# A nanobody interface with a Plasmodiidae apoptosis-related protein

Target, an apoptosis-related protein from Plasmodiidae: MNAERAEANSRLLELSKRNLENKTQKELEQKQKQEEQQEQRRIIMKSLLTPDAHARLSRIAIVKEEKARRIEDIIIRNSQMGLLHRKIDDEQLIKIIEQVSEKIYKKEPVIEIRRRKQFDDDDDFNEEDYT

Starting nanobody (VHH): QVQLQESGGGLVQAGGSLRLSCTTSGFTGDGRPTSWFRQAPGEEREFVGAISYSGGKTYYADSVKGRFTISRDNAKNTFYLQMNSLKTEDTAVYYCAAAQIIVDNPDDINYWGQGTQVTVSS

Computed backbone of the complex, before any changes:
Amino acid sequence: MNAERAEANSRLLELSKRNLENKTQKELEQKQKQEEQQEQRRIIMKSLLTPDAHARLSRIAIVKEEKARRIEDIIIRNSQMGLLHRKIDDEQLIKIIEQVSEKIYKKEPVIEIRRRKQFDDDDDFNEEDYT
Amino acid sequence: QVQLQESGGGLVQAGGSLRLSCTTSGFTGDGRPTSWFRQAPGEEREFVGAISYSGGKTYYADSVKGRFTISRDNAKNTFYLQMNSLKTEDTAVYYCAAAQIIVDNPDDINYWGQGTQVTVSS
């Protein structure tokens, strides 16, 4: 009886260790993937903007992160659509900022703060090959 | 003051063709990418396609790719949508749209035309 309990306890401890290691490994892999995506985004944004435009957007991101993210998403989408033939300069970026600001204020006021729920599939371009 | 005006809509049989025009005015400075959207009754506006200012780059929604062609004549401030092999599901009000940068989400479009009706009969 004591030998069987000791063996059973040892197996339970080993399974618990394996489960903890698996969770830790998944968390590390998720963090690494997230860091890779953030770095890819930085590289992409630097490639799509002139230095002056990149600096302006970076300053906006410090104060208005959500607005800066929306501007970045729009620029990246245009690149994916093949509609950009040169880097976006500072003058054009200022106009894009104005376009985004106008839409934010024109949308019904935030008295009812309803952010659209993120949906997983319809906006994910990774499922289609575009060149 | 940016203004957009569509023309060329009408009734056409399935398999037929139509060419829509969009005349723009009031842009200051550089030209802007231009896009076409459409709205069927009871539906939201749907992206059709876009063209860069230079006219060298185009992008189309999958539902119209290969059948529709967008072109631009900057000297006339006019944008065209050539629609071929029309289907009944192409029936909609067609809008030209302009923004400083084009997106396929109508919520991000600042300037719309009045719309022109296209009706495709079977």

The site comprised target helices bearing Ile74, Asn78, Met81, Ile96 and Gln99, with Leu83 on an adjoining loop and the basic Arg70, Arg77, Lys95 and Lys103 nearby. The binder met it mainly through CDR3. Numbering is sequential along each chain and follows no antibody scheme.

All structures and outcomes were computed, and none was confirmed by experiment. Each candidate carried replacements in the binder and was compared with the reference, the best design up to that point.

## CDR3 and the target helices

The first candidate combined p.Ile101Glu and p.Pro106Met. Binder Ile101 had nestled among target Ile74, Ile75, Asn78 and Ile96, while Pro106 grazed target Lys103. The predicted interaction lost much of its strength against the reference. No reliable binding arrangement emerged, plausibly because burying a carboxylate among hydrocarbon side chains is costly.

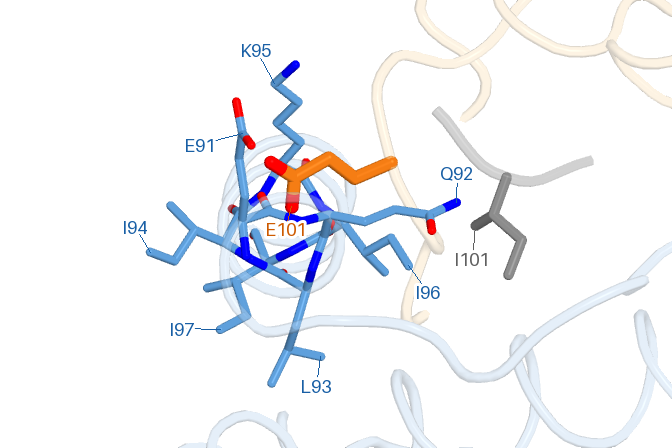
The p.Ile101Glu variant overlaid on the reference pose, with the old side chain gray, the new one orange and target residues, including Lys95 and Ile96, blue. Here and below, any dashes link polar atoms that lie close in one sampled model; the discussion ignores those that don't recur across predictions.

Next came p.Ile101Ser, p.Ile102Ala and p.Ile109Tyr. Beside binder Ile101, Ile102 had rested on target Leu83 and made a backbone hydrogen bond to target Asn78; Ile109 made another to target Lys103. With these applied, binding was presumably much reduced. The binder could not be placed confidently, perhaps because two shorter side chains left too little hydrophobic surface.

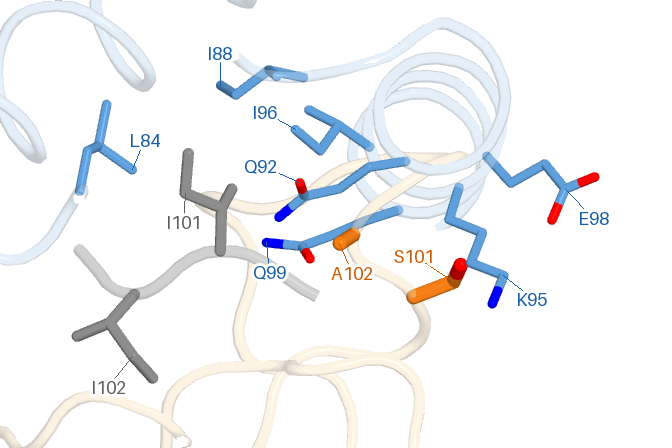
Replacements p.Ile101Ser and p.Ile102Ala overlaid on the reference pose, near target Leu84, Ile96 and Gln99.

Another candidate carried p.Ala99Gly, p.Ile109Tyr and p.Asn110Gly. Binder Ala99 had brushed target Gln99, Ile109 bonded to target Lys103, and Asn110 lay against both while hydrogen-bonding to target Glu102. Predicted affinity came out behind the reference. The binder shifted, leaving only glancing contacts from Gly99 and Tyr109 to target Gln99 and from Gly110 to target Lys106. Lost hydrogen bonds and a floppier loop may both have contributed.

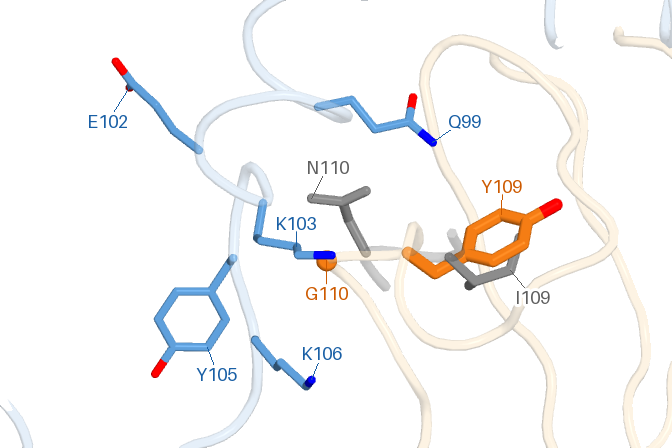
Replacements p.Asn110Gly and p.Ile109Tyr beside target Gln99, Glu102, Lys103 and Lys106.

The pair p.Ile102Asp and p.Asp107Arg altered the residue covering target Leu83 and one with a backbone hydrogen bond to target Lys103. The predicted binding outlook was strongly negative. No dependable complex resulted: aspartate probably suited the leucine poorly, and arginine brought positive charge toward an already basic surface.

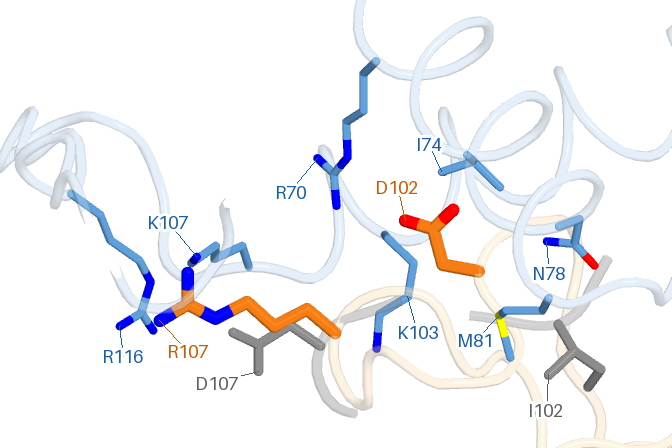
Replacements p.Ile102Asp and p.Asp107Arg overlaid on the reference pose, near target Asn78, Met81 and Lys103.

Then came p.Tyr59Val with p.Asn110Trp. Binder Tyr59, in CDR2, had hydrogen-bonded to target Arg77 and leaned on Met81, while binder Asn110 bonded to target Glu102. Following these replacements, the binder was expected to hold far less tightly. Its placement became uncertain, possibly because valine lacked tyrosine's reach and tryptophan fitted a small polar position badly.

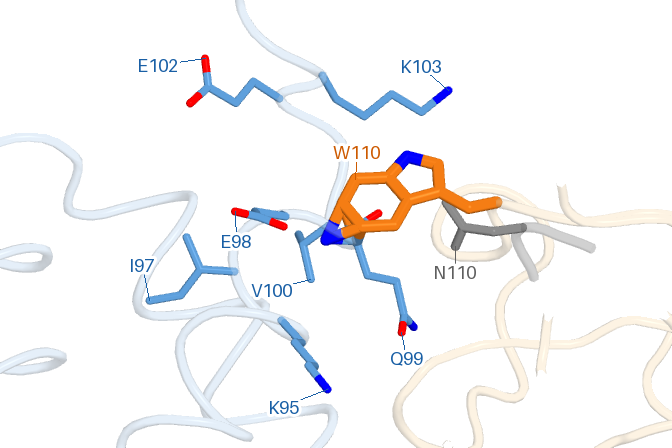
Replacement p.Asn110Trp with target Gln99, Glu102 and Lys103.

Replacements p.Ile102Val and p.Asp107Glu revisited the positions contacting target Asn78, Leu83 and Lys103. The modelled interaction gained greatly in strength, and this candidate became the reference. Both positions kept their backbone hydrogen bonds, and Val102 still covered target Leu83, joined after a shift by binder Ser52 and Tyr59. The smaller valine may have let CDR2 approach, although its effect could not be separated from the glutamate's.

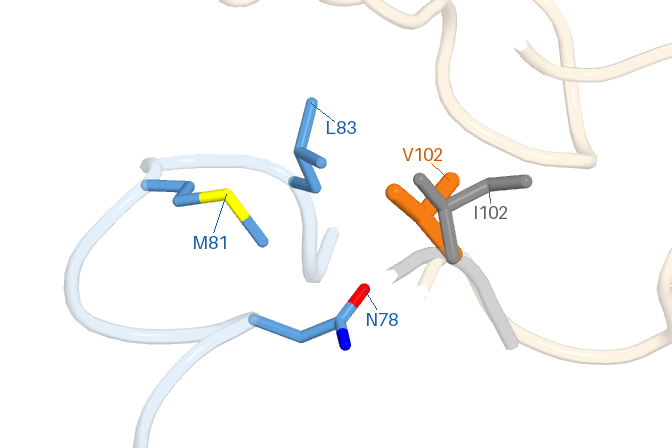
Replacement p.Ile102Val with target Asn78, Met81 and Leu83.

The next candidate added p.Ile101Gln, p.Asp104Gln and p.Pro106Glu. Binder Ile101 had occupied the target's isoleucine patch, Asp104 formed a salt bridge with target Arg77, and Pro106 skimmed target Lys103. With these applied, predicted binding was sharply reduced. No convincing pose remained, consistent with putting a polar amide into a hydrophobic patch while removing a charge pair.

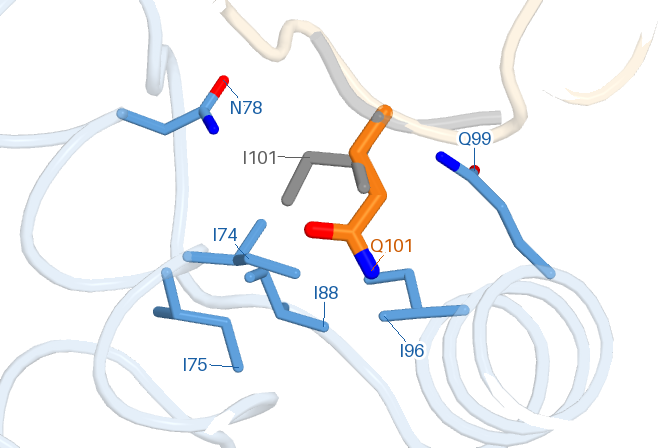
Replacement p.Ile101Gln overlaid on the reference pose, among target Ile74, Ile75, Asn78 and Ile96.

## CDR2 and the middle of CDR3

One candidate joined p.Tyr59Met, p.Ile101Asn and p.Val103Ile. Binder Tyr59 had covered target Met81 and Leu83, Ile101 the isoleucine patch, and Val103 target Ile74. Computed affinity came out far behind the reference. In a shifted pose, Met59 met target Arg77 and Met81, Ile103 touched target Ile74 and Gln99, and Asn101 retained only target Ile74. Poorer burial of the patch and of target Leu83 was a likely cause.

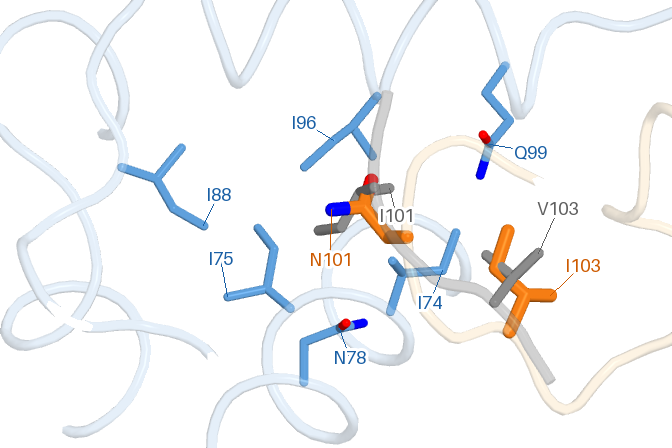
Replacements p.Ile101Asn and p.Val103Ile with target Ile74, Ile96 and Gln99.

Replacements p.Lys57Ser and p.Ile101Val shortened a CDR2 lysine lying on target Leu83 and the residue in the isoleucine patch. The modelled binding outlook was strongly negative. Ser57 hydrogen-bonded to target His85, while Val101 kept target Asn78 and Ile96 but lost Ile74, Ile75 and a backbone bond to Gln99. In this setting, the new bond apparently could not offset the lost contacts.

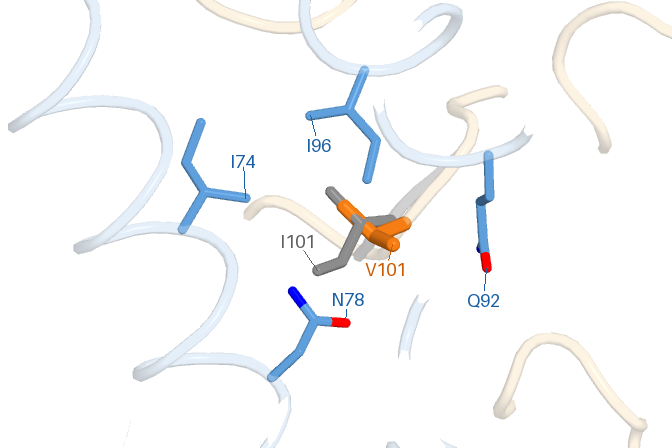
Replacement p.Ile101Val near target Ile74, Asn78 and Ile96, with the old binder overlaid on the new pose.

The pair p.Ser52Trp and p.Asp104Tyr put aromatic rings where serine had touched target Leu83 and aspartate had paired with target Arg77. Afterwards, the binder was predicted to bind far less tightly. Trp52 reached target Leu83 and Leu84, and Tyr104 lay against target Arg77 and Met81. The binder moved, losing the salt bridge and the bond from its Asn110 to the backbone of target Gln99, which may have outweighed the added packing.

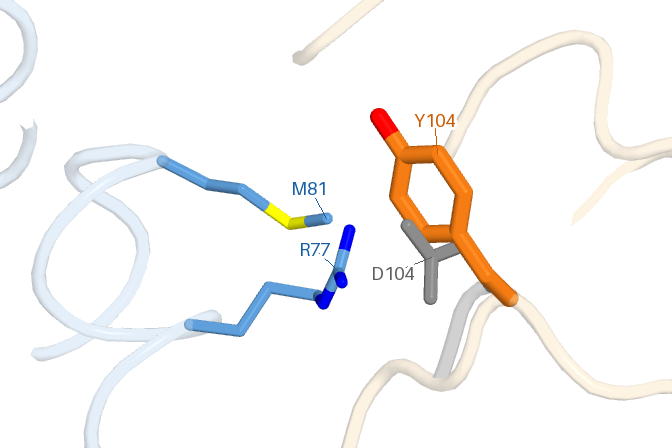
Replacement p.Asp104Tyr near target Arg77 and Met81, with the old binder overlaid on the new pose.

Next were p.Pro33Ile, p.Gln100Tyr and p.Ile109Tyr. Binder Pro33, in CDR1, had lacked a consistent contact; Gln100 lay along target Lys95 with a backbone bond to target Gln99; and Ile109 now only grazed target Lys103. The predicted interaction gained strength, making this the new reference. Tyr100 kept the glutamine's contacts, Ile33 brushed target Asn78, and Tyr109 had no lasting partner. As the pose adjusted, binder Ser54 bonded to target His85 and Val102 reached target Met81, though some contacts lapsed, including binder Ile101's with target Ile75. The new seating, or a ring against the lysine's hydrocarbon stem, may have helped, but no replacement was isolated.

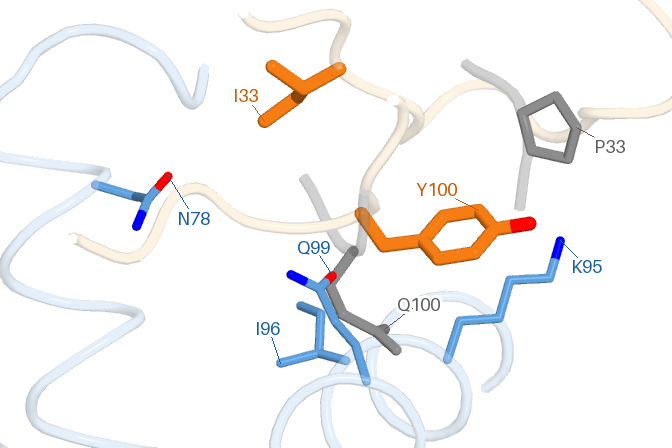
Replacements p.Gln100Tyr and p.Pro33Ile with target Asn78, Lys95 and Gln99.

## The polar rim and the isoleucine patch

A further candidate carried p.Ser54Gly, p.Tyr59Glu and p.Asp108Ser. Binder Ser54 had hydrogen-bonded to target His85, Tyr59 covered target Met81 and Leu83, and Asp108 made a salt bridge with target Arg70 and a backbone bond to target Gln99. With these applied, binding was presumably much reduced. No trustworthy pose was found, perhaps because a hydroxyl, a packing ring and a charge pair disappeared together.

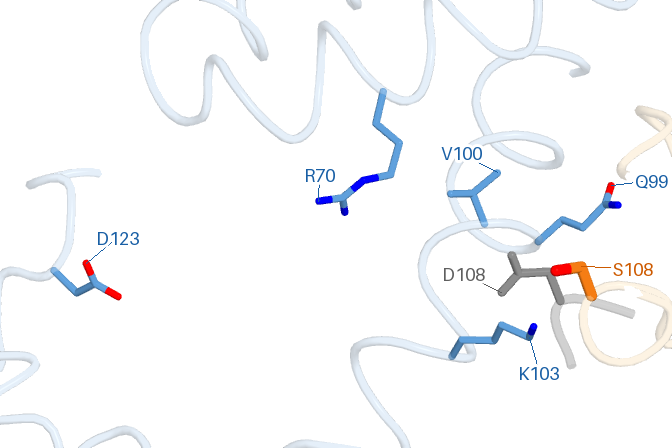
Replacement p.Asp108Ser with target Arg70, Gln99 and Lys103.

Replacements p.Tyr100Trp and p.Asp104Gly changed the ring on target Lys95 and an aspartate that by then scarcely reached target Arg77. Predicted affinity came out far behind the reference. Trp100 preserved the tyrosine's contacts and Gly104 made no stable ones; the binder shifted, regaining target Ile75 but losing Ser54's backbone bond to target His85. The local contacts did not explain so large a drop.

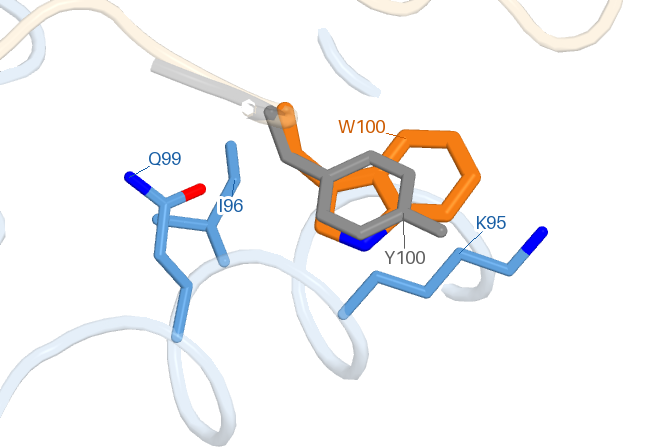
Replacement p.Tyr100Trp with target Lys95, Ile96 and Gln99.

The combination p.Tyr100Thr, p.Ile101Asn and p.Asp108Met altered residues facing target Lys95, the isoleucine patch and target Arg70, respectively. Its computed binding outlook was strongly negative. The complex could not be modelled with confidence, plausibly because polarity was mismatched twice: asparagine faced hydrocarbon, and methionine faced a charge.

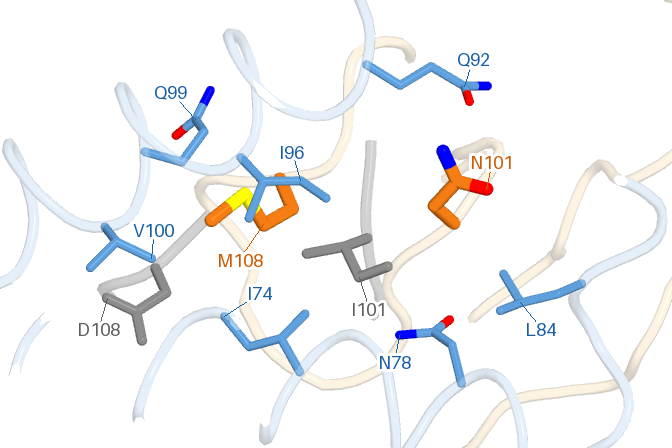
Replacements p.Ile101Asn and p.Asp108Met with target Ile74, Asn78, Ile96 and Gln99.

Then p.Ser52Leu accompanied p.Lys57Ser and p.Ile101Val. Binder Ser52 and Lys57 had only skimmed the target loop around Leu83, while Ile101 sat against target Ile74, Asn78 and Ile96. This candidate was expected to bind about as tightly as the reference, which was retained. Val101 kept all the isoleucine's contacts, Ser57 stayed peripheral, and Leu52 settled on target Leu83 and His85, although binder Ser54 lost its hydrogen bonds. Leucine's packing or the changed reference may explain why the other two replacements were tolerated this time.

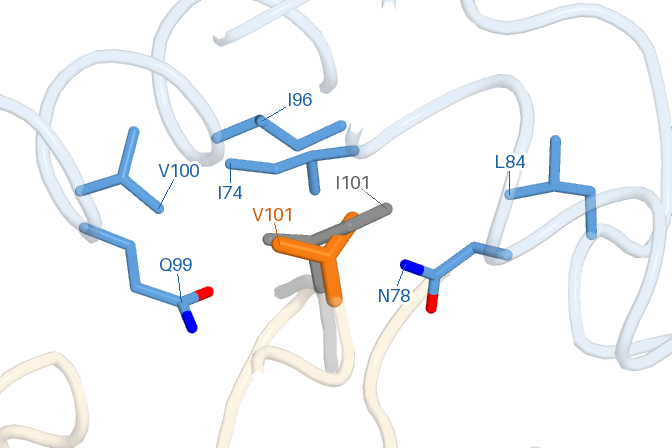
Replacement p.Ile101Val with target Ile74, Asn78, Ile96 and Gln99.

Replacements p.Ser52Thr, p.Tyr100Asp and p.Ile101Tyr affected a light contact with target Leu83, the ring on target Lys95 and the residue in the isoleucine patch. The modelled interaction lost a great deal of strength. No clear pose emerged; tyrosine may have crowded the patch, whatever attraction aspartate offered the lysine.

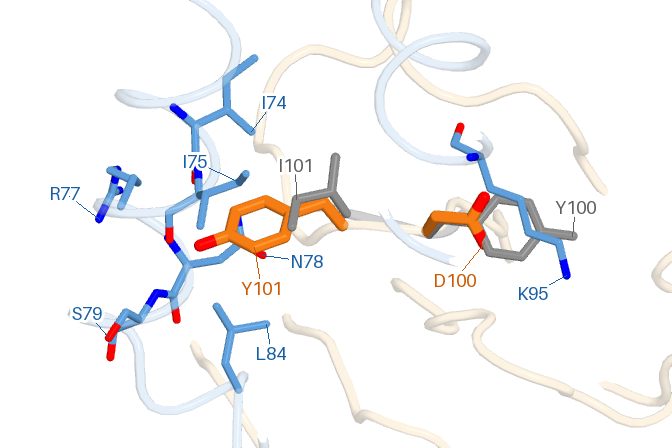
Replacements p.Ile101Tyr and p.Tyr100Asp overlaid on the reference pose, near target Ile74, Asn78 and Lys95.

The pair p.Tyr59Ile and p.Ile101Trp changed the residues resting on target Met81 and Leu83 and on target Ile74, Asn78 and Ile96. With both applied, predicted binding was greatly reduced. The binder had no reliable placement despite two hydrophobic substitutes, suggesting that size and shape also mattered.

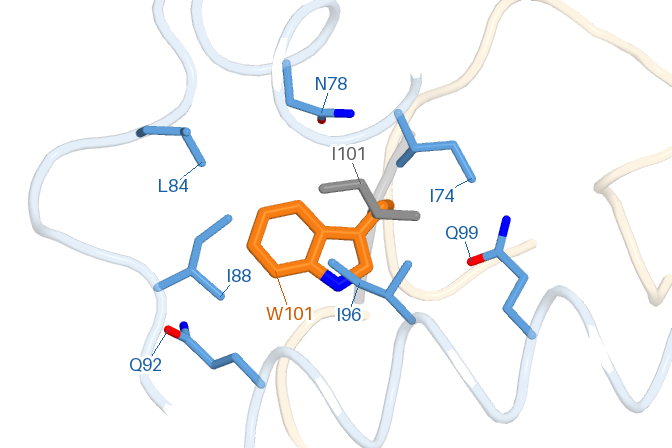
Replacement p.Ile101Trp with target Ile74, Asn78 and Ile96.

Another candidate combined p.Ser54Glu, p.Ala99Leu and p.Asp108Ser. Binder Ser54 had bonded to target His85, Ala99 grazed target Gln99, and Asp108 held target Arg70 and Gln99. Computed affinity came out far behind the reference. Glu54 lay against target His85 and formed a salt bridge with target Arg86, but Leu99 and Ser108 made only faint contacts. The new charge pair probably failed to repay the bonds lost at binder positions 54 and 108.

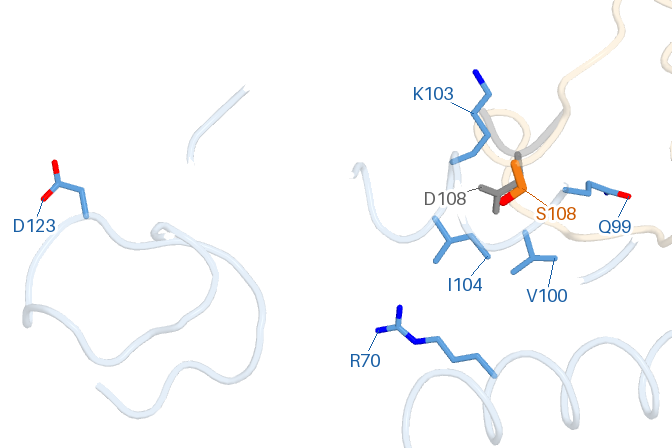
Replacement p.Asp108Ser beside target Arg70, Gln99 and Lys103.

## The interface as a whole

The best design carried p.Ile102Val and p.Asp107Glu, followed by p.Pro33Ile, p.Gln100Tyr and p.Ile109Tyr. It had a confidently modelled interface and was predicted to bind far better than the starting nanobody.

Final sequence: QVQLQESGGGLVQAGGSLRLSCTTSGFTGDGRITSWFRQAPGEEREFVGAISYSGGKTYYADSVKGRFTISRDNAKNTFYLQMNSLKTEDTAVYYCAAAYIVVDNPEDYNYWGQGTQVTVSS

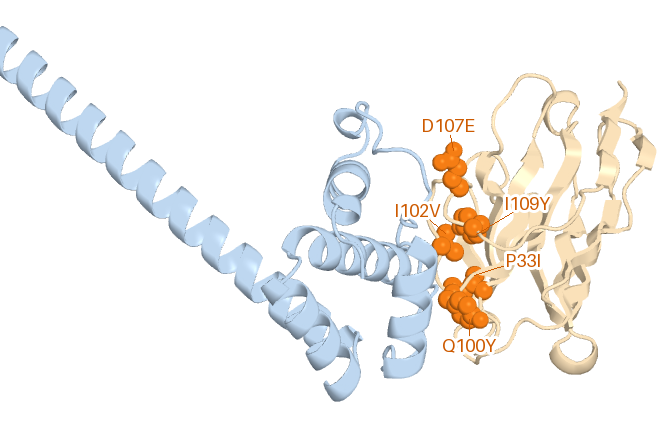
The final complex, with the target pale blue, the binder pale orange and side chains differing from the start as orange spheres.

The predictions favored compact, branched hydrophobic residues in the middle of CDR3: Ile101 against target Ile74, Asn78 and Ile96, Val102 against target Met81 and Leu83, and Val103 against target Ile74. Backbone hydrogen bonds to target Asn78 and Gln99 secured the loop. Around it they favored binder Tyr59 over target Met81 and Leu83, Tyr100 along target Lys95, the small polar Ser54 at target His85, and the acidic Asp108 opposite target Arg70.

The predictions argued against polar, charged or aromatic residues at binder position 101, where even valine was tolerated in only one setting. They also disfavored candidates with alanine or aspartate at 102, glycines in CDR3, or substitutes for Tyr59, Asp104 or Asp108. Because replacements always came in groups, each of these preferences remained an inference.